# Mutating a nanobody against ThiS

The target is the thiamine biosynthesis protein ThiS from Streptomyces: MTQDATQTRTDTRTDSPAHAPTITVNGAPRTIAAGLTLDALVATLTAAHRGVAAAVNEDVVPRGDWPTTILGDGDRVEILTAVQGG

The starting binder is a nanobody, numbered sequentially along its chain: QVQLQESGGGLVQAGGSLRVSCAASGRTFGIVVMAWFRQAPGKEREFLAAMWRNGQTFYGDSVRGRFTISRDYAKNSVDLQLDGLRPEDTAVYYCAALARPPGSSTGEKPMYWGQGTQVTVSS

The predicted pose of the binder on its target:
């Protein structure tokens, strides 16, 4: 959903749609909002945060650092979770 | 395909020690991390420890420094040493791996699970 019409009034700049960052999660590509934290990413993948371990670019991230670990374009994230899909 | 087989479970007295092992077979080059979980009766499965391919480790809060994950290159396994065992450590212990399947071009790395090994701690 785009912003309301008042955001489009007099802008003449040419926006680049390529600014959205793309990461991989367990090897699968995923487009994310700029500024997404590791904590917020994990929340989208599992309802239960218990039993989760994570690494970014092959560097293990302690649980206490997840809320302050900001993900950027090209980051490779591995997430281990106790919850199986399906 | 990656296949995981746990071994080393059994019955042990409280205060004792036990070593569980997880052997990986098949196309193991694609494994990026191996981990141990456990599930006690009536409880959710909980994370215990993980070892990444580069040797970095991560431990869950519940182990409190009593469990140690290590790699045994001679057995091509990832082991979990369980020390100071208590009856509440009674559970099925599961090995897991995050791995790219052999022949895959997508880069995706699903989770694989072993069948589990029972650890029973008597008082």
């Amino acid at each position: 959903m785009t912003q309301d019409a008042t955001q489009t009034r007099t802008d003449t700049r040419t926006d680049s749609p390529a600014h959205a960052p793309t990461i991989t999660v367990n090897g699968a590509p995923r487009t994310i909002a700029a500024g997404l934290t590791l904590d917020a990413l994990v929340a989208t993948l599992t309802a239960a945060h218990r039993g989760v371990a994570a690494a970014v670019n092959e560097d293990v991230v302690p649980r206490g650092d997840w809320p302050t670990t900001i993900l950027g374009d090209g980051d490779r994230v591995e997430i281990l979770t106790a919850v199986q899909g399906g | 395909q990656v296949q995981l087989q746990e071994s080393g479970g059994g019955l042990v007295q409280a205060g004792g020690s036990l070593r569980v092992s997880c052997a990986a077979s098949g196309r193991t080059f694609g494994i990026v991390v191996m981990a141990w979980f456990r599930q006690a009766p009536g409880k959710e499965r909980e994370f215990l420890a993980a070892m990444w391919r580069n040797g970095q480790t991560f431990y869950g809060d519940s182990v409190r420094g009593r469990f140690t994950i290590s790699r045994d290159y001679a057995k091509n396994s990832v082991d979990l040493q369980l020390d100071g065992l208590r009856p509440e450590d009674t559970a099925v212990y599961y090995c897991a791996a995050l791995a790219r399947p052999p022949g895959s071009s997508t880069g995706e790395k699903p989770m694989y699970w072993g069948q589990g090994t029972q650890v029973t701690v008597s008082s």

Every structure and effect described here comes from computing and comparing models of the complex, not from measurement.

Variant 1. Against the target, the W52->F variant is predicted to perform worse than the reference, the best design so far, which for now is the starting nanobody. In the binder's CDR2 loop, W52 lies across target residues A53, A54, A55, V60 and L80. Phenylalanine reaches only A55 and V60, and a new contact between binder R45 and target A82 does not make up the difference. The smaller ring probably covers too little of this nonpolar patch.

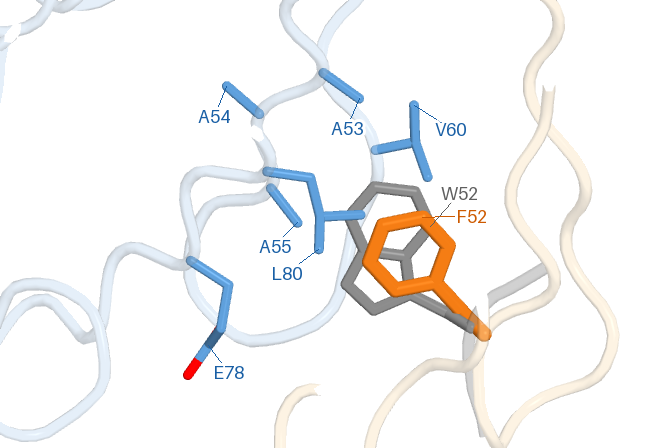
W52->F, with the old side chain in gray, the new one in orange, and target residues A53, A54, A55, V60, E78 and L80 in blue. Each close-up shows one of several predicted models, with close polar atoms joined by dashes; the discussion ignores those that don't recur across predictions.

Variant 2. Predicted binding after K109->F is on par with that of the reference. K109, in CDR3, forms a salt bridge with target E78 and rests against target N26, to which it is also hydrogen bonded backbone to backbone. Phenylalanine gives up the salt bridge, keeps the N26 interactions and adds contact with target G27. Either the salt bridge is worth little or the new packing offsets its loss. The reference keeps lysine.

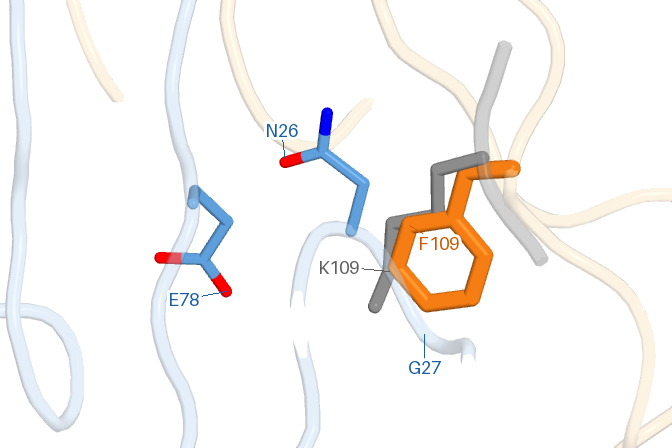
K109->F beside target residues N26, G27 and E78.

Variant 3. With L98->R, the modelled complex seems more loosely bound. L98, also in CDR3, nestles against target N26, E78 and L80. Arginine stays on N26 and makes a hydrogen bond to the backbone of target I79, but lets go of E78 and L80. Although hydrogen bonds also appear from binder Q56 to target D59 and from binder E108 to target N26, these polar gains seem a poor trade for the leucine's nonpolar fit.

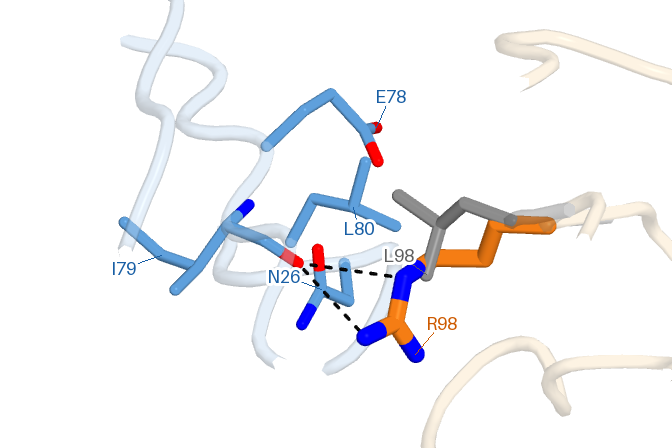
L98->R among target residues N26, E78, I79 and L80.

Variant 4. Q56->V appears detrimental to predicted binding. This CDR2 glutamine leans on target V60 and forms hydrogen bonds with the backbone of target E58 and V60. Valine preserves the packing, but its side chain cannot hydrogen bond, and the link from binder N54 to the E58 backbone disappears too. Glutamine likely helps fasten CDR2 to this target loop.

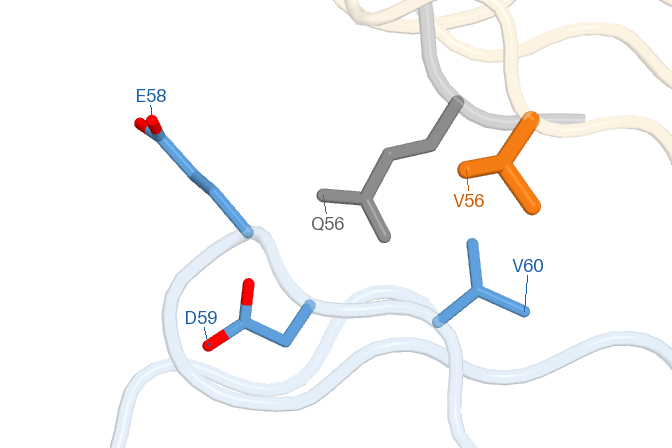
Q56->V next to target residues E58, D59 and V60.

Variant 5. The W52->N variant fares worse than the reference in the prediction. Where tryptophan covers the target patch of A53 to A55, V60 and L80, the small, polar asparagine only grazes target E58. Binder N54 and Q56 also lose their hydrogen bonds to the target backbone, while framework residues F37 and R45 pick up contacts. This suggests that tryptophan both buries nonpolar surface and helps position its neighbours.

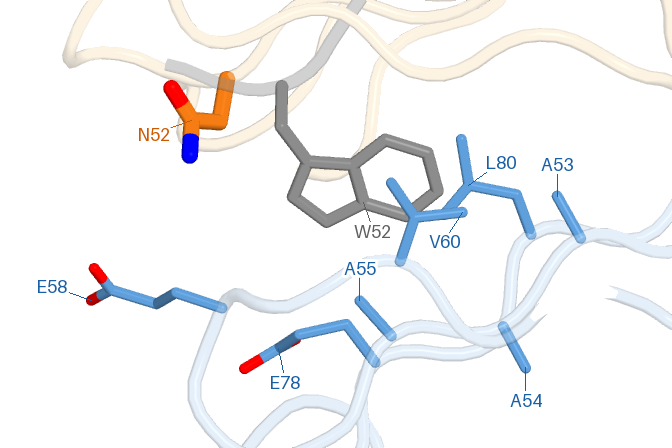
W52->N with target residues A53 to A55, E58, V60, E78 and L80.

Variant 6. After M111->R, binding is expected to be weaker than that of the reference. Methionine at this CDR3 position sits against target L80. Arginine trades that contact for a hydrogen bond to target T81, and binder Q56 gains one to target D59. A long, charged side chain may be a poor match for the surroundings of L80, even when it finds a polar partner.

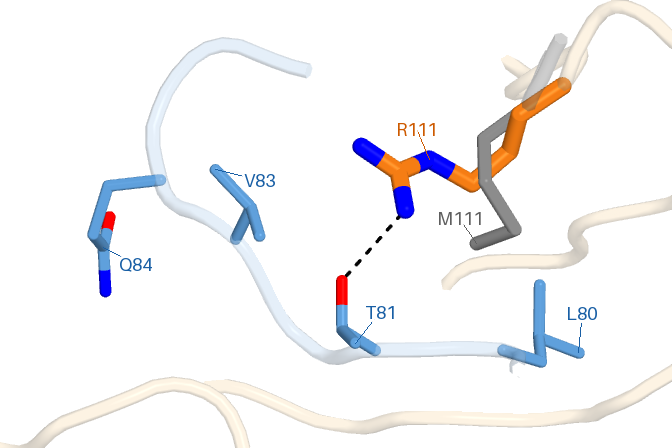
M111->R near target residues L80, T81, V83 and Q84.

Variant 7. With E108->L, the complex is predicted to be far more loosely bound. In the reference, this CDR3 glutamate simply touches target A28, while the leucine variant cannot be placed reliably on the target. That modest contact does not explain so large a loss, though the charge or polarity of glutamate may matter to the loop.

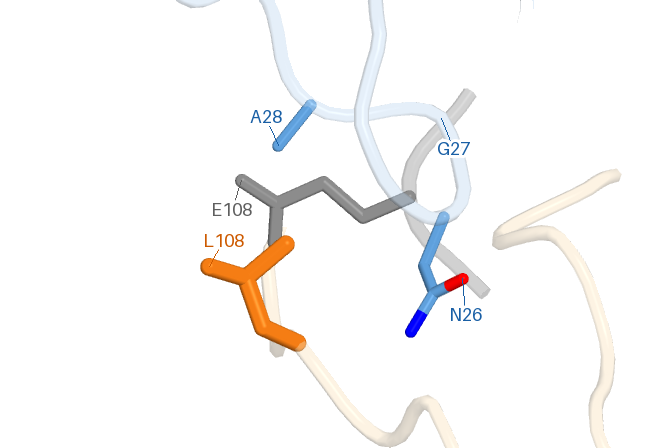
E108->L laid onto the reference pose, with target residues N26, G27 and A28.

Variant 8. N54->D appears inconsequential for predicted binding. The CDR2 asparagine makes a hydrogen bond to the backbone of target E58, whereas the similarly sized, negatively charged aspartate hardly meets that residue. This bond therefore seems dispensable on its own. The mutation is not carried forward.

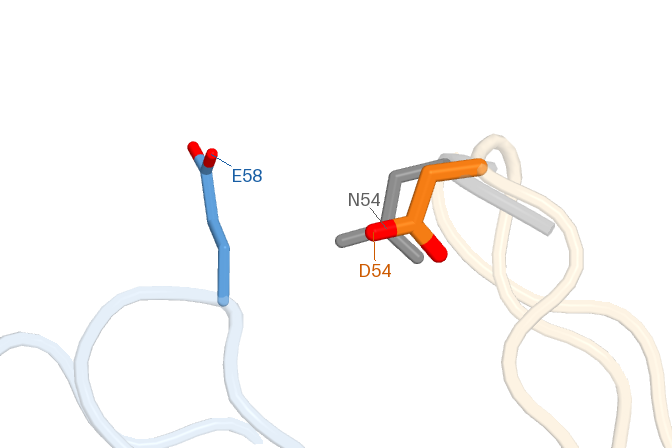
N54->D beside target residue E58.

Variant 9. Against the target, the A35->L variant is predicted to perform far worse than the reference. A35, at the end of CDR1, is just within reach of target L80, and with leucine there the model finds no dependable binding arrangement. Side chains at this position usually have little room in a nanobody, so the added bulk may crowd either the binder's own fold or the interface.

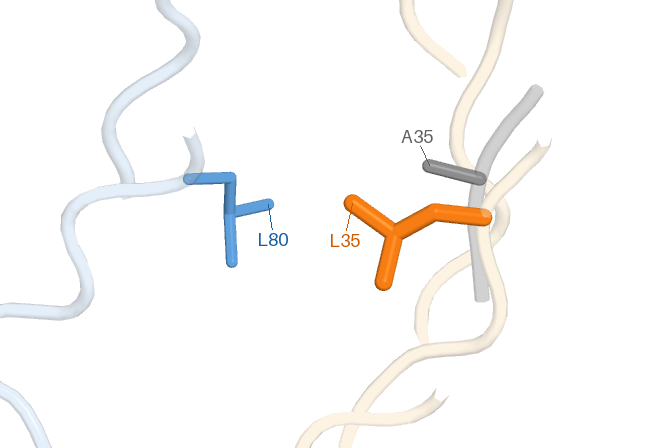
A35->L with target residue L80.

Variant 10. Computed binding after A50->F is worse than that of the reference. A50 in CDR2 only brushes target L80, while phenylalanine reaches target A53 and V60. Extra packing appears elsewhere, including binder W52 and K109 against target E78, but binder N54 and Q56 lose their hydrogen bonds to the target backbone. The ring plausibly wedges into the area that W52 already serves and displaces the rest of CDR2.

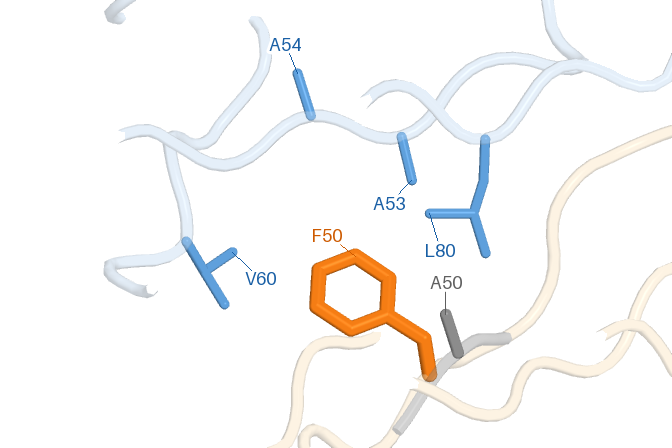
A50->F facing target residues A53, A54, V60 and L80.

Variant 11. With L98->V, the modelled complex seems less tightly bound. Valine, a carbon smaller than leucine, still touches target N26 but no longer reaches target E78 or L80. A salt bridge forms between binder R53 and target E58 without rescuing the variant. Being nonpolar is apparently not enough at position 98, where size matters as well.

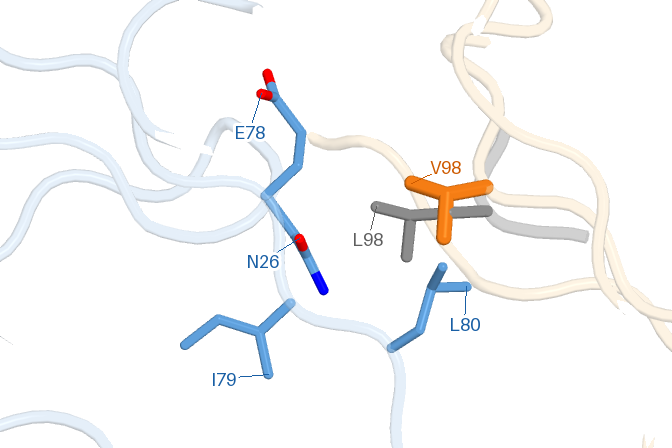
L98->V among target residues N26, E78, I79 and L80.

Variant 12. L98->G appears severely detrimental to predicted binding. Glycine removes the side chain that meets target N26, E78 and L80, and no trustworthy model of the complex emerges. The likely costs are an unfilled space at the interface and a floppier CDR3, extending the trend seen with valine.

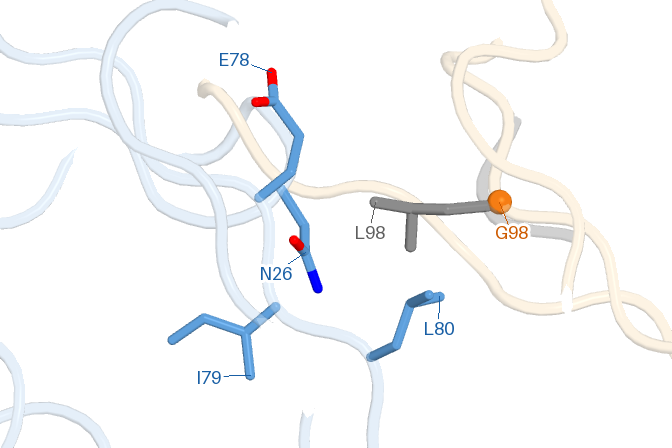
L98->G laid onto the reference pose, with target residues N26, E78, I79 and L80.

Variant 13. The W52->L variant is predicted to do worse than the reference. Leucine holds on to target V60 and touches E58, but leaves target A53 to A55 and L80. Gains in the framework, including a salt bridge from binder E46 to target R50, do not compensate. With aromatic, polar and aliphatic replacements all falling short, the breadth of the tryptophan ring looks important.

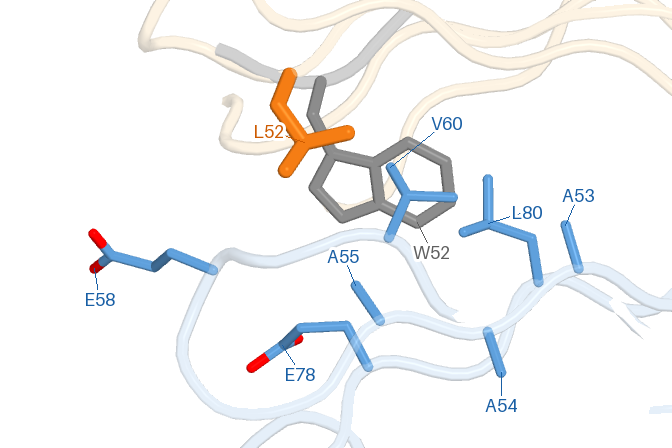
W52->L with target residues A53 to A55, E58, V60, E78 and L80.

Variant 14. Predicted binding after L98->I is better than that of the reference. Isoleucine keeps contact with target N26 and E78 but not L80, and the nanobody shifts on the target. Binder V32 now meets target E58, and framework R45 lies against target V83, with a hydrogen bond between their backbones. In exchange, binder V33 leaves target L80, and binder F37 leaves target T81 and A82. The same nonpolar volume, branched differently, seems to allow a better overall seating. This variant becomes the reference.

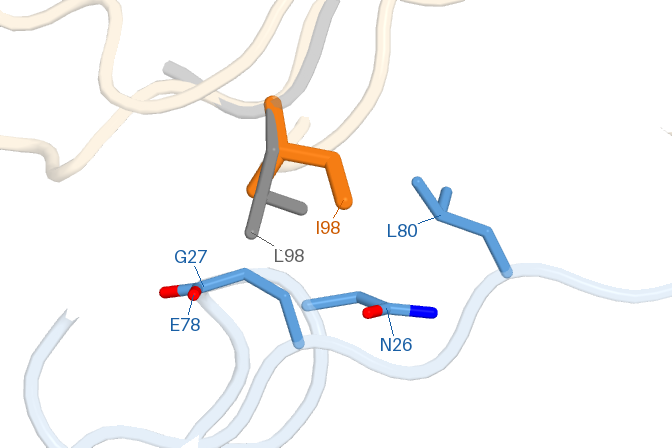
L98->I with the old binder laid onto the new pose, alongside target residues N26, G27, E78 and L80.

Variant 15. With I98->N, the complex is expected to be much more loosely bound than the new reference. Isoleucine fits against target N26 and E78, whereas the asparagine variant's position on the target is too uncertain to assign contacts. Asparagine is only somewhat smaller, so the result suggests that this site needs nonpolar character, despite the polar target residues around it. I98 stays.

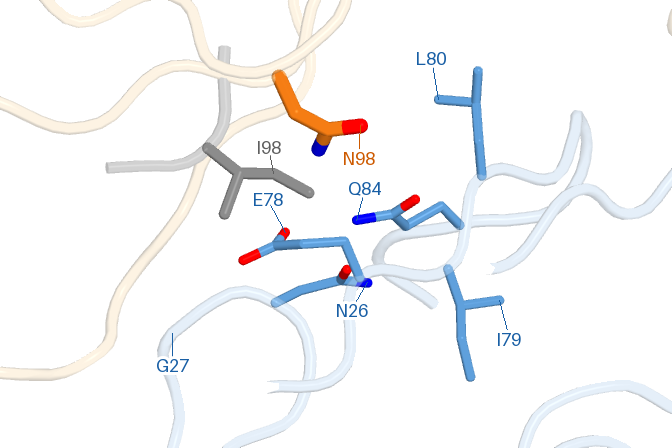
I98->N with target residues N26, G27, E78, I79, L80 and Q84.

Variant 16. M111->Q appears beneficial to predicted binding. In the shifted pose, M111 has only a glancing contact with target L80, while glutamine forms a hydrogen bond to the backbone of target N26. Elsewhere, binder R100 gains a hydrogen bond to target T24, and binder F58 and E108 reach target G51 and V25, respectively. Packing is lost between binder R53 and target E58, and between binder P110 and target G27. A neutral amide probably gives an underused position a way to anchor CDR3. The reference now carries L98->I/M111->Q.

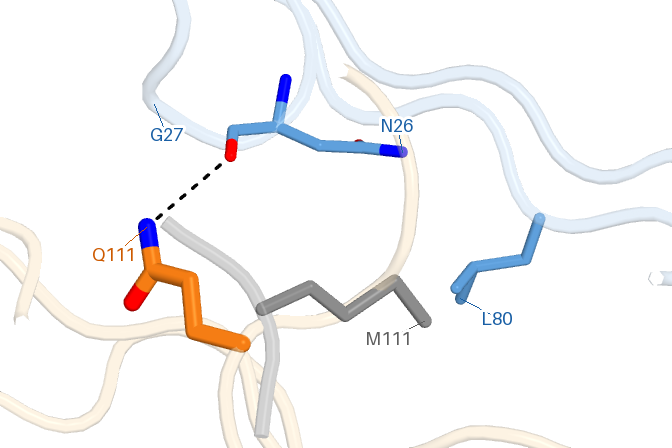
M111->Q beside target residues N26, G27 and L80.

Variant 17. Against the target, the V32->Y variant is predicted to perform far worse than the reference. V32 in CDR1 rests against target E58, and with tyrosine in its place the model yields no credible complex. The large ring may not fit where the compact valine does, though there are no reliable contacts to confirm this. Valine is retained.

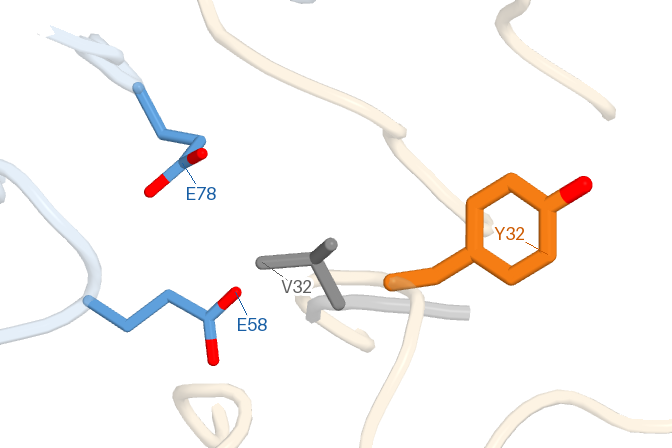
V32->Y laid onto the reference pose, with target residues E58 and E78.

The best design overall is L98->I/M111->Q, which has a confidently modelled interface and is predicted to bind far better than the starting nanobody: QVQLQESGGGLVQAGGSLRVSCAASGRTFGIVVMAWFRQAPGKEREFLAAMWRNGQTFYGDSVRGRFTISRDYAKNSVDLQLDGLRPEDTAVYYCAAIARPPGSSTGEKPQYWGQGTQVTVSS

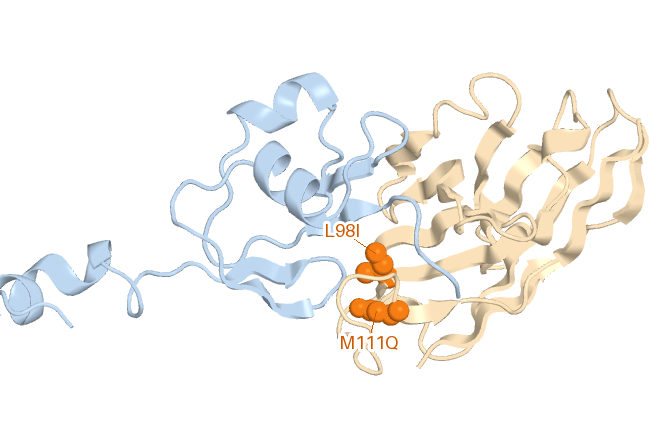
The final complex, with the target in pale blue, the binder in pale orange and the side chains of L98->I/M111->Q as orange spheres.

For this target, the predictions favor a CDR2 that combines broad packing with hydrogen bonds to the target backbone. In the final model, binder W52 spans target A55, E58, V60, E78 and L80 and hydrogen bonds to E78, while binder Q56 holds the backbone of E58 and V60. Binder F47 and F58 add aromatic packing around target A53, and binder R45 pairs with target V83, though these positions are untested.

In CDR3, the predictions favor a medium-sized nonpolar side chain at 98, with isoleucine the best of those tried, against target N26 and E78. Alongside it, they favor glutamine at 111 to reach the N26 backbone. Glutamate is worth keeping at 108, where it ends up in a salt bridge with target R30. Binder positions 54 and 109 look more forgiving, each on the evidence of a single mutation in the starting design.

The changes to avoid in the binder, as predicted, are shrinking W52, putting a small, polar or charged residue at 98, swapping Q56 or E108 for a nonpolar residue, placing arginine at 111, and adding bulk at 32, 35 or 50. Several weaker variants gain new contacts, so a mutation is best judged by what happens across the whole interface.